# Side-chain swaps in a nanobody against a HIRAN domain-containing protein

The site on this HIRAN domain-containing protein from Cytophagales mixes exposed hydrophobic side chains with acidic residues, histidines and loop backbone. A binder has to cover the nonpolar surface without leaving the neighboring polar groups buried and unpaired. Each effect below comes from comparing computed interfaces, so structures and outcomes alike are predicted rather than measured.

Target sequence: MPKTSDSLILLECLVAGTTHRPGLREFEPQLKAGQRLALQREADSAYDDWAVKVLTEGAEPFWLGYLPEGHNETVARMLDAGFPLTGRLTHKAWEDEWLHLEIEVLMPR

Starting nanobody: DVQLVESGGGLVQPGGSLRLSCAASGRWFSDFIMGWFRQAPGKEREFIGAIRGSGGKVYYALSEYGRFTISRDNSKNTLYLQMNSLRPEDTAVYYCAADLGGLDLANGGYIYWGQGTLVTVSS

Here is the predicted structure of the unmutated complex.
Amino acid sequence: MPKTSDSLILLECLVAGTTHRPGLREFEPQLKAGQRLALQREADSAYDDWAVKVLTEGAEPFWLGYLPEGHNETVARMLDAGFPLTGRLTHKAWEDEWLHLEIEVLMPR
Amino acid sequence: DVQLVESGGGLVQPGGSLRLSCAASGRWFSDFIMGWFRQAPGKEREFIGAIRGSGGKVYYALSEYGRFTISRDNSKNTLYLQMNSLRPEDTAVYYCAADLGGLDLANGGYIYWGQGTLVTVSS
């Protein structure tokens, strides 16, 4: 298979649930626009059969939140099928006590 | 940044029906869990129900047994509340709200709120 350097952007969305992440305010200065994010399937969620966690990469990932329920089923099914999907942080801003995070979901070509 | 604006309130007789709308600004509407609340004068704000971003699953407060229906149209950035069989005790200001923070639909972290629309049920 020929290698490609580009990833396909499957969708752009917000990160849900950031208000419930302990330590996020202290961690947030370490987040940088353009950084890659891990997507982790949470098949045993009591709230959402299609839950997908959004985390930073590395040896000690920080859990940022979830993909929004309106966008997550297809991504969850692709992750279950073994597709190596990732995220990319595109924008961050505080809106009062809520951390507004915009991301892209990426698939390698 | 999301702005929410409710409409469709007004005066209605007992037994009547109203449909409330909540228009949302911005490109992220389908990401939000959307909820309806109401507040009668001198009372605490009361949860009515919420609808997931997918538009399929709706959670209702037990007190609203079948009289109210929540729906959304993501292509129009609009949330709806259909209220039937209205009673004087339904008189309240009705609010829509948007949540990305909550894991419990009734007690979620609703971030954005509309200004409200008044519904008066009176003969």

Numbering is sequential along each chain and follows no antibody scheme. Every swap is made in the binder, whose binding loops are CDR1, CDR2 and CDR3. Each step is compared with the baseline, the best design so far.

Step 1. Phe32Val shrinks a CDR1 residue that rests against target Leu14. Relative to the baseline, it greatly weakens the predicted association. No reliable bound arrangement emerges, possibly because valine is too short to cover the leucine.

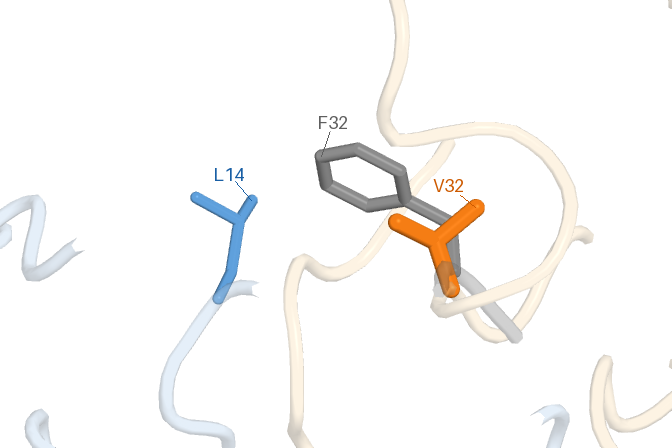
Phe32Val laid onto the earlier design's pose near target Leu14, with the old side chain gray, the new one orange and the target's residues blue. Throughout, dashed lines are the polar contacts of just the one model drawn; the text follows the consensus of the predictions, so the two can differ.

Step 2. Trp28Asn replaces a CDR1 ring lying across target Glu12, Cys13, Leu14 and Glu102. The computed effect is strongly unfavorable. The binder has no dependable placement, which suggests that a small amide cannot replace the broad indole surface.

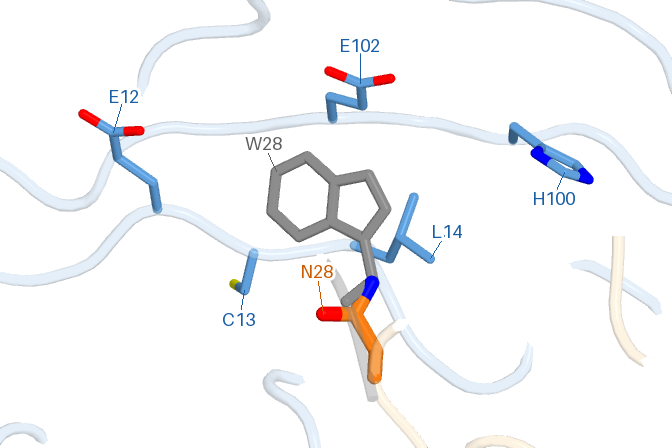
Trp28Asn with target Glu12, Cys13, Leu14, His100 and Glu102.

Step 3. Gly102Ile adds a side chain where CDR3 only grazes target His20. In this variant, predicted recognition is better, and it becomes the baseline. Ile102 lies against target Tyr66, probably burying aromatic surface that glycine cannot reach.

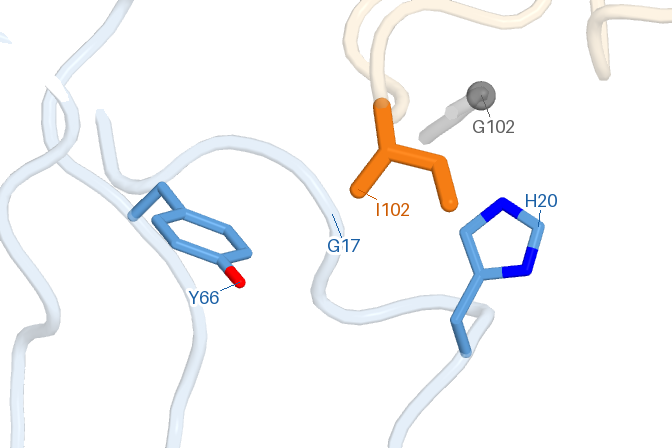
Gly102Ile with target Gly17, His20 and Tyr66.

Step 4. Asp31Val/Ser54Arg/Ile102Gln alters all three loops. Asp31 contacts target Cys13, Pro68 and His71 and hydrogen-bonds to His71 and the Leu14 backbone; Ser54 touches target Gly70, and Ile102 target Tyr66. The predicted consequence is roughly preserved binding, and the baseline stays. Val31 meets target Leu14, Pro68 and His71, Arg54 also meets His71, and Gln102 brushes target Glu69. New packing may offset the lost contacts.

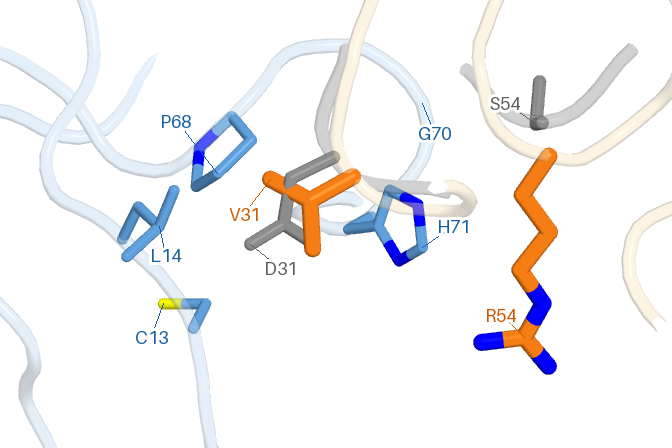
Asp31Val/Ser54Arg with target Cys13, Leu14, Pro68, Gly70 and His71.

Step 5. Ser54Trp/Leu100Val/Leu103Phe changes CDR2 and CDR3. Leu100 sits among target Leu14, Ala16 and Trp98, with a backbone hydrogen bond to Gly17; Ser54 and Leu103 touch target Gly70 and Tyr47, respectively. Once the swaps are introduced, the modelled interaction weakens. Val100 keeps leucine's partners, Trp54 covers target Gly70 and His71, and Phe103 shifts to target His20. Binder Ile102 gains contact with target Glu69, while binder Asp1 loses a hydrogen bond to target Glu95. No single cause can be separated out.

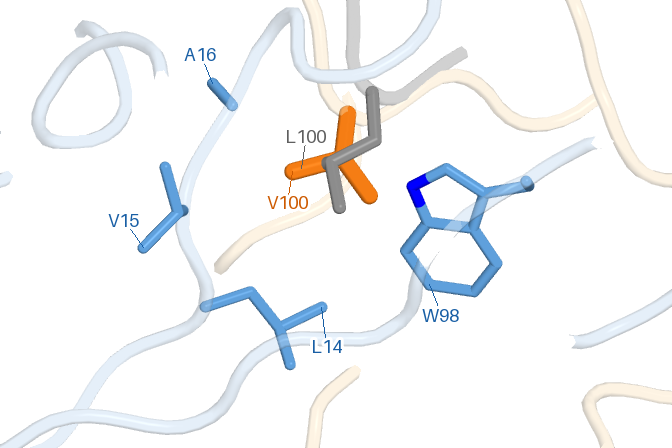
Leu100Val with target Leu14, Val15, Ala16 and Trp98.

Step 6. Asp31Val/Arg52Val/Leu100Phe replaces the aspartate bonded to target Leu14 and His71, the CDR2 arginine salt-bridged to target Glu69, and the leucine beside target Trp98. Predicted association is far weaker than the baseline's, with no credible complex. Lost polar pairing and crowding by the ring are both plausible causes.

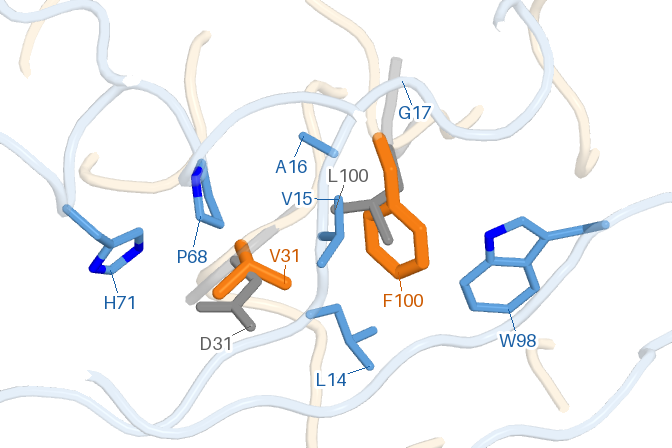
Asp31Val/Leu100Phe with target residues including Leu14, Ala16, His71 and Trp98.

Step 7. Gly109Glu puts an acid at a CDR3 position with no persistent target contact. It has essentially no computed effect and is not retained. Glu109 finds no stable partner either, which may explain the result, although binder Leu103 loses its packing against target Tyr47.

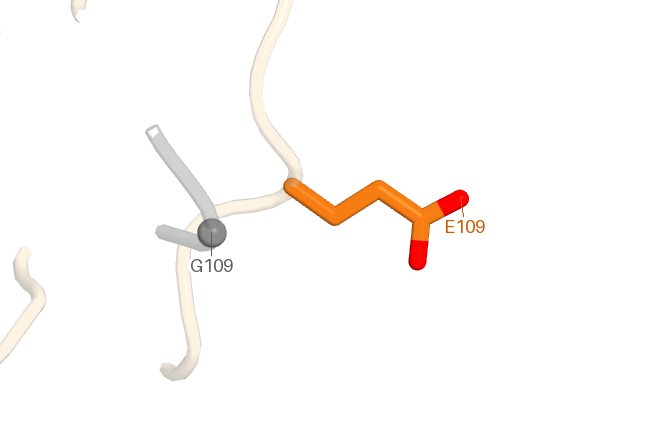
Gly109Glu, with no target residue close enough to be drawn.

Step 8. Gly53Ala adds a methyl group where CDR2 skims target Gly70. Modelled recognition improves, and the swap is carried forward. The Ala53 backbone hydrogen-bonds to target Glu69, as do the backbone and side chain of binder Ser54, while binder Arg52 bonds to the target's Tyr47 backbone. Alanine, being less flexible than glycine, may steady the loop in a suitable shape.

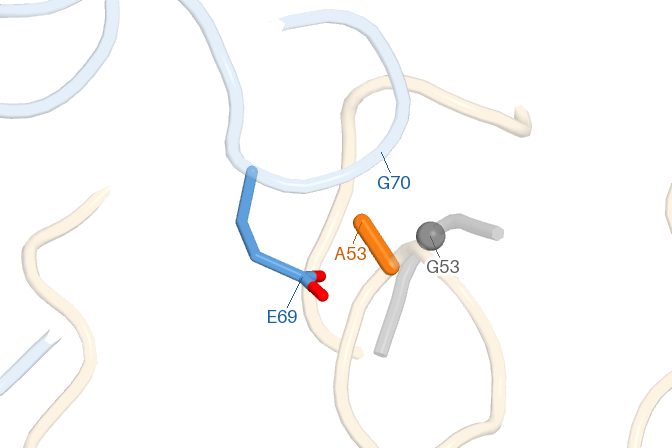
Gly53Ala with target Glu69 and Gly70.

Step 9. Leu100Trp puts an indole where leucine nestles against target Leu14, Ala16 and Trp98. The expected consequence is greatly weakened binding. No trustworthy complex forms; the ring is probably too large for the space and may displace the backbone bond to target Gly17.

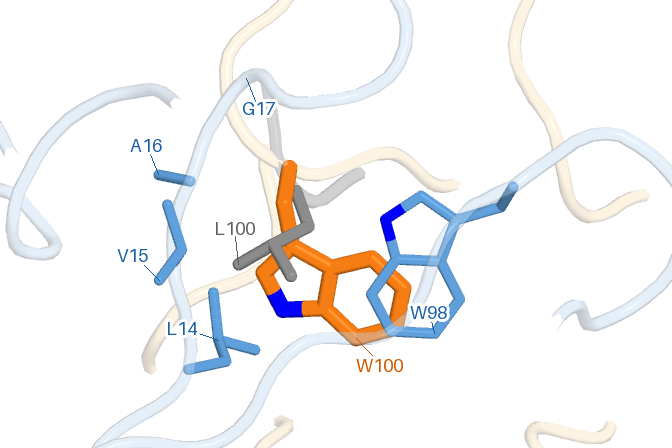
Leu100Trp with target Leu14, Val15, Ala16, Gly17 and Trp98.

Step 10. Leu100Phe substitutes a smaller ring for the same leucine, between target Leu14, Ala16 and Trp98. With it in place, the predicted interaction weakens sharply, and the binder's position is unresolved. Hydrophobicity alone appears insufficient here, and this swap could by itself account for step 6.

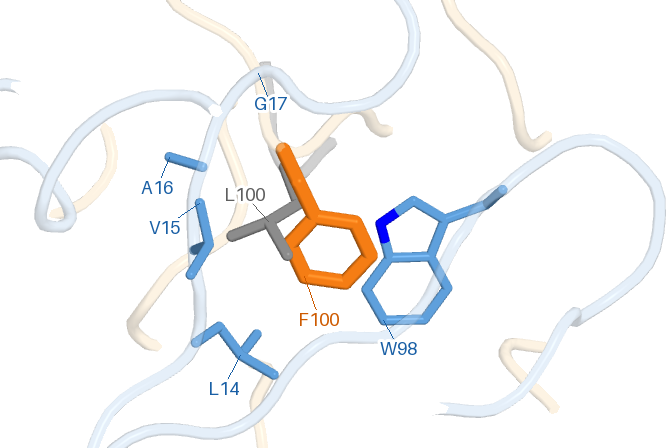
Leu100Phe with target Leu14, Val15, Ala16, Gly17 and Trp98.

Step 11. Trp28Phe/Leu100Phe/Leu103Gly combines that ring with two smaller side chains. Trp28 covers target Cys13, Leu14 and Glu102, and Leu103 lightly touches target Tyr47. Against the baseline, computed association is much weaker, with no reliable arrangement. Removing bulk elsewhere does not appear to rescue Phe100.

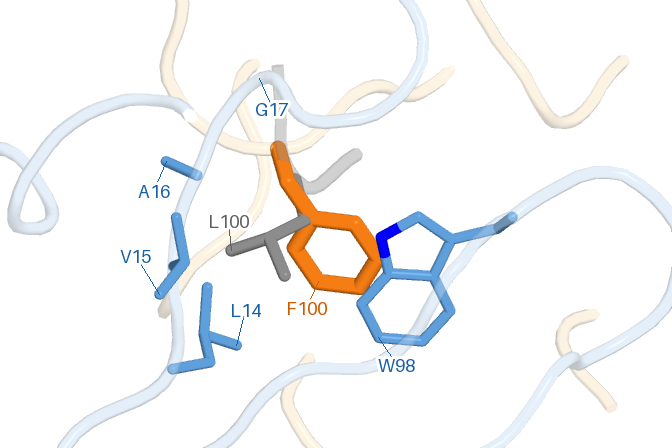
Leu100Phe, one of this step's swaps, with target Leu14 to Gly17 and Trp98.

Step 12. Ser54His replaces the serine that hydrogen-bonds to target Glu69 through both backbone and hydroxyl. The prediction is highly unfavorable, and no dependable contacts remain to explain it. Arginine and tryptophan both allow a modelled complex when residue 53 is glycine, so the Ala53 loop may leave less room for a large neighbor.

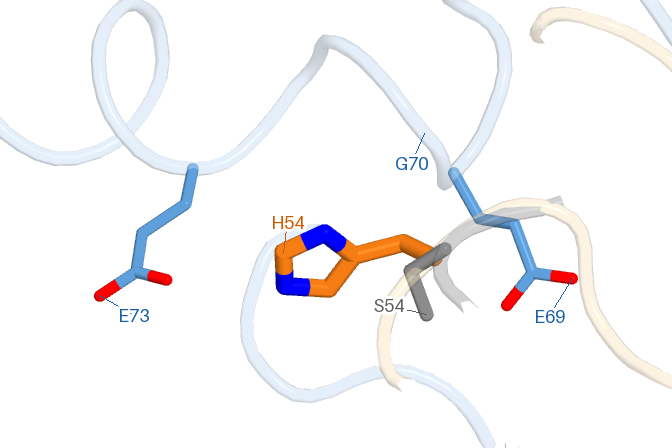
Ser54His with target Glu69, Gly70 and Glu73.

Step 13. Leu100Tyr brings a phenol to leucine's place against target Leu14, Ala16 and Trp98. Predicted recognition is far poorer in this variant, which has no settled placement. As with tryptophan and phenylalanine, the likely difficulty is fitting a rigid ring into a space suited to an aliphatic group.

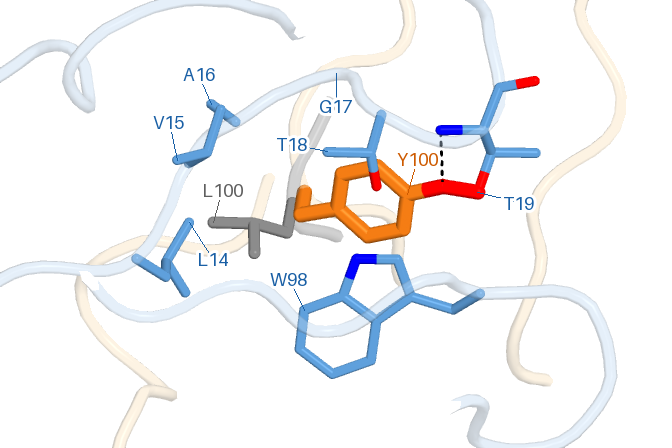
Leu100Tyr with target Leu14 to Thr19 and Trp98.

Step 14. Ala53Gly/Gly101Lys/Tyr112Phe alters the alanine bonded to target Glu69, a glycine skirting target Ala16 and Gly17, and a CDR3 tyrosine that bonds to target Glu95 and leans on Trp98. The result is about the same predicted binding, so the baseline stands. Phe112 keeps the Trp98 contact and Lys101 grazes target His20, but the hydrogen bonds from step 8 disappear. New ones, from binder Trp28 to target Glu102 and from the binder's Ser30 backbone to target His71, may compensate.

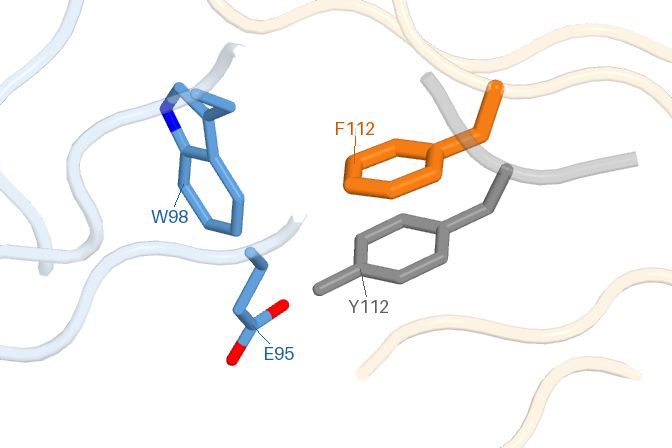
Tyr112Phe with target Glu95 and Trp98.

Step 15. Trp28Phe/Ala53Ile/Leu103Pro changes the indole over target Cys13, Leu14 and Glu102, the alanine at target Glu69, and the leucine near target Tyr47. Once these are introduced, the modelled interaction weakens greatly, leaving no clear complex. A smaller ring, a crowded CDR2 or a proline-constrained CDR3 could each contribute.

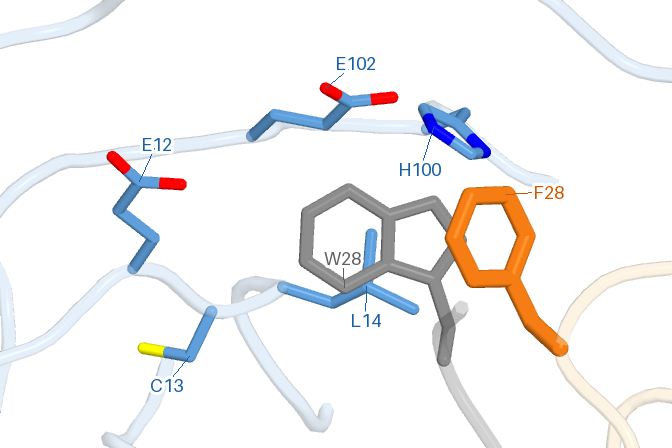
Trp28Phe with target Glu12, Cys13, Leu14, His100 and Glu102.

Step 16. Asp31Ser shortens the residue that touches target Cys13 and Pro68 and bonds to His71 and the Leu14 backbone. Relative to the baseline, predicted association weakens. Ser31 keeps Pro68 and His71, and the binder's Ser30 backbone gains a bond to His71, but the Cys13 and Leu14 contacts are lost. Reaching Leu14 may be what matters, since the valine in step 4 still does so.

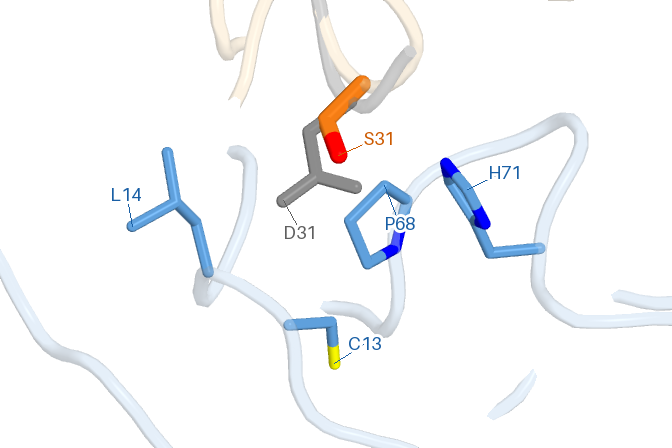
Asp31Ser with target Cys13, Leu14, Pro68 and His71.

Step 17. Trp28Ala/Ser30Thr/Asp31Tyr reworks CDR1, where Trp28 covers the target strand around Cys13, and Ser30 and Asp31 both bond to target His71. The computed effect is severely unfavorable, with no reliable bound geometry. Losing the indole is a plausible cause, given step 2, although the other swaps may contribute.

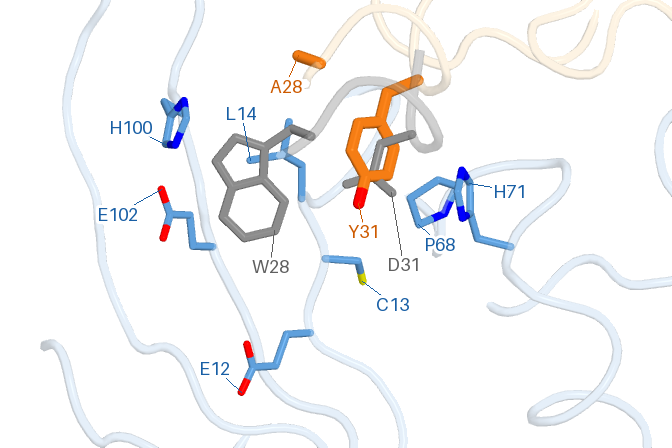
Trp28Ala/Asp31Tyr with target residues including Cys13, Leu14, Pro68, His71 and Glu102.

Step 18. Arg52Ser/Gly56Lys/Gly109Glu removes an arginine that lies against target Glu69 and bonds to the Tyr47 backbone, and replaces two glycines lacking steady contacts. Predicted recognition is far better, and all three swaps are kept. Ser52 scarcely reaches Glu69, Lys56 forms a salt bridge with target Glu73, and Glu109 hydrogen-bonds to target Thr19. The new polar pairs probably help, but no swap can take sole credit, and Gly109Glu alone is neutral on the baseline of step 7.

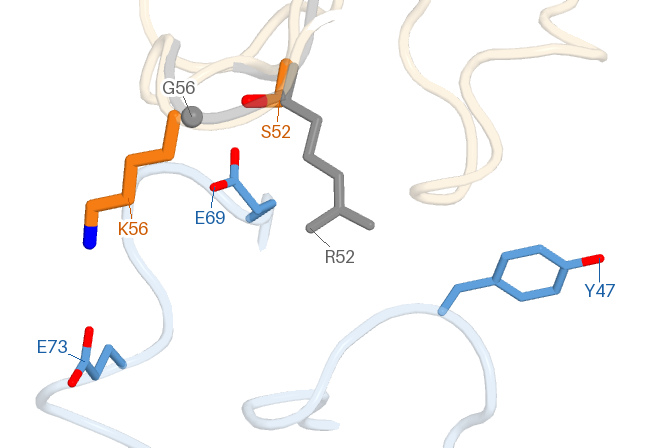
Arg52Ser/Gly56Lys with target Tyr47, Glu69 and Glu73.

The best design overall carries Arg52Ser/Gly53Ala/Gly56Lys/Gly102Ile/Gly109Glu. It ranks far above the starting nanobody, and its interface is predicted with confidence.

Final nanobody: DVQLVESGGGLVQPGGSLRLSCAASGRWFSDFIMGWFRQAPGKEREFIGAISASGKKVYYALSEYGRFTISRDNSKNTLYLQMNSLRPEDTAVYYCAADLGILDLANGEYIYWGQGTLVTVSS

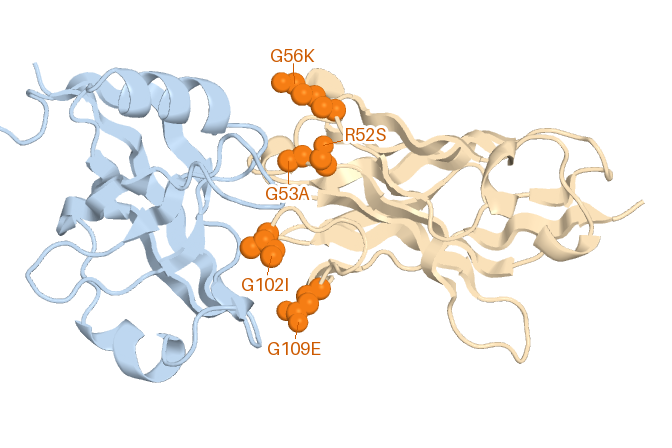
The whole final complex, with the target pale blue, the binder pale orange and the side chains that differ from the start as orange spheres.

The predictions favor a binder that closely covers the target's nonpolar patch at Leu14, Ala16 and Trp98. This calls for large aromatics in CDR1, Trp28 and Phe32, and the aliphatic Leu100 in CDR3, whose backbone pairs with target Gly17. Binder Ile111 and Tyr112 also cover Trp98, and Ile102 extends the hydrophobic contact to target Tyr66. Binder position 31 appears to need a side chain that reaches both Leu14 and His71 of the target, as aspartate does.

Around this patch, the predictions favor matched polar groups: small Ala53 and Ser54 hydrogen-bonding to target Glu69 and, as a set with Ser52, a positive Lys56 facing target Glu73 and an acceptor, Glu109, facing target Thr19. They disfavor aromatic rings at binder position 100, the smaller Asn28, Ser31 and Val32, and histidine at 54 beside Ala53.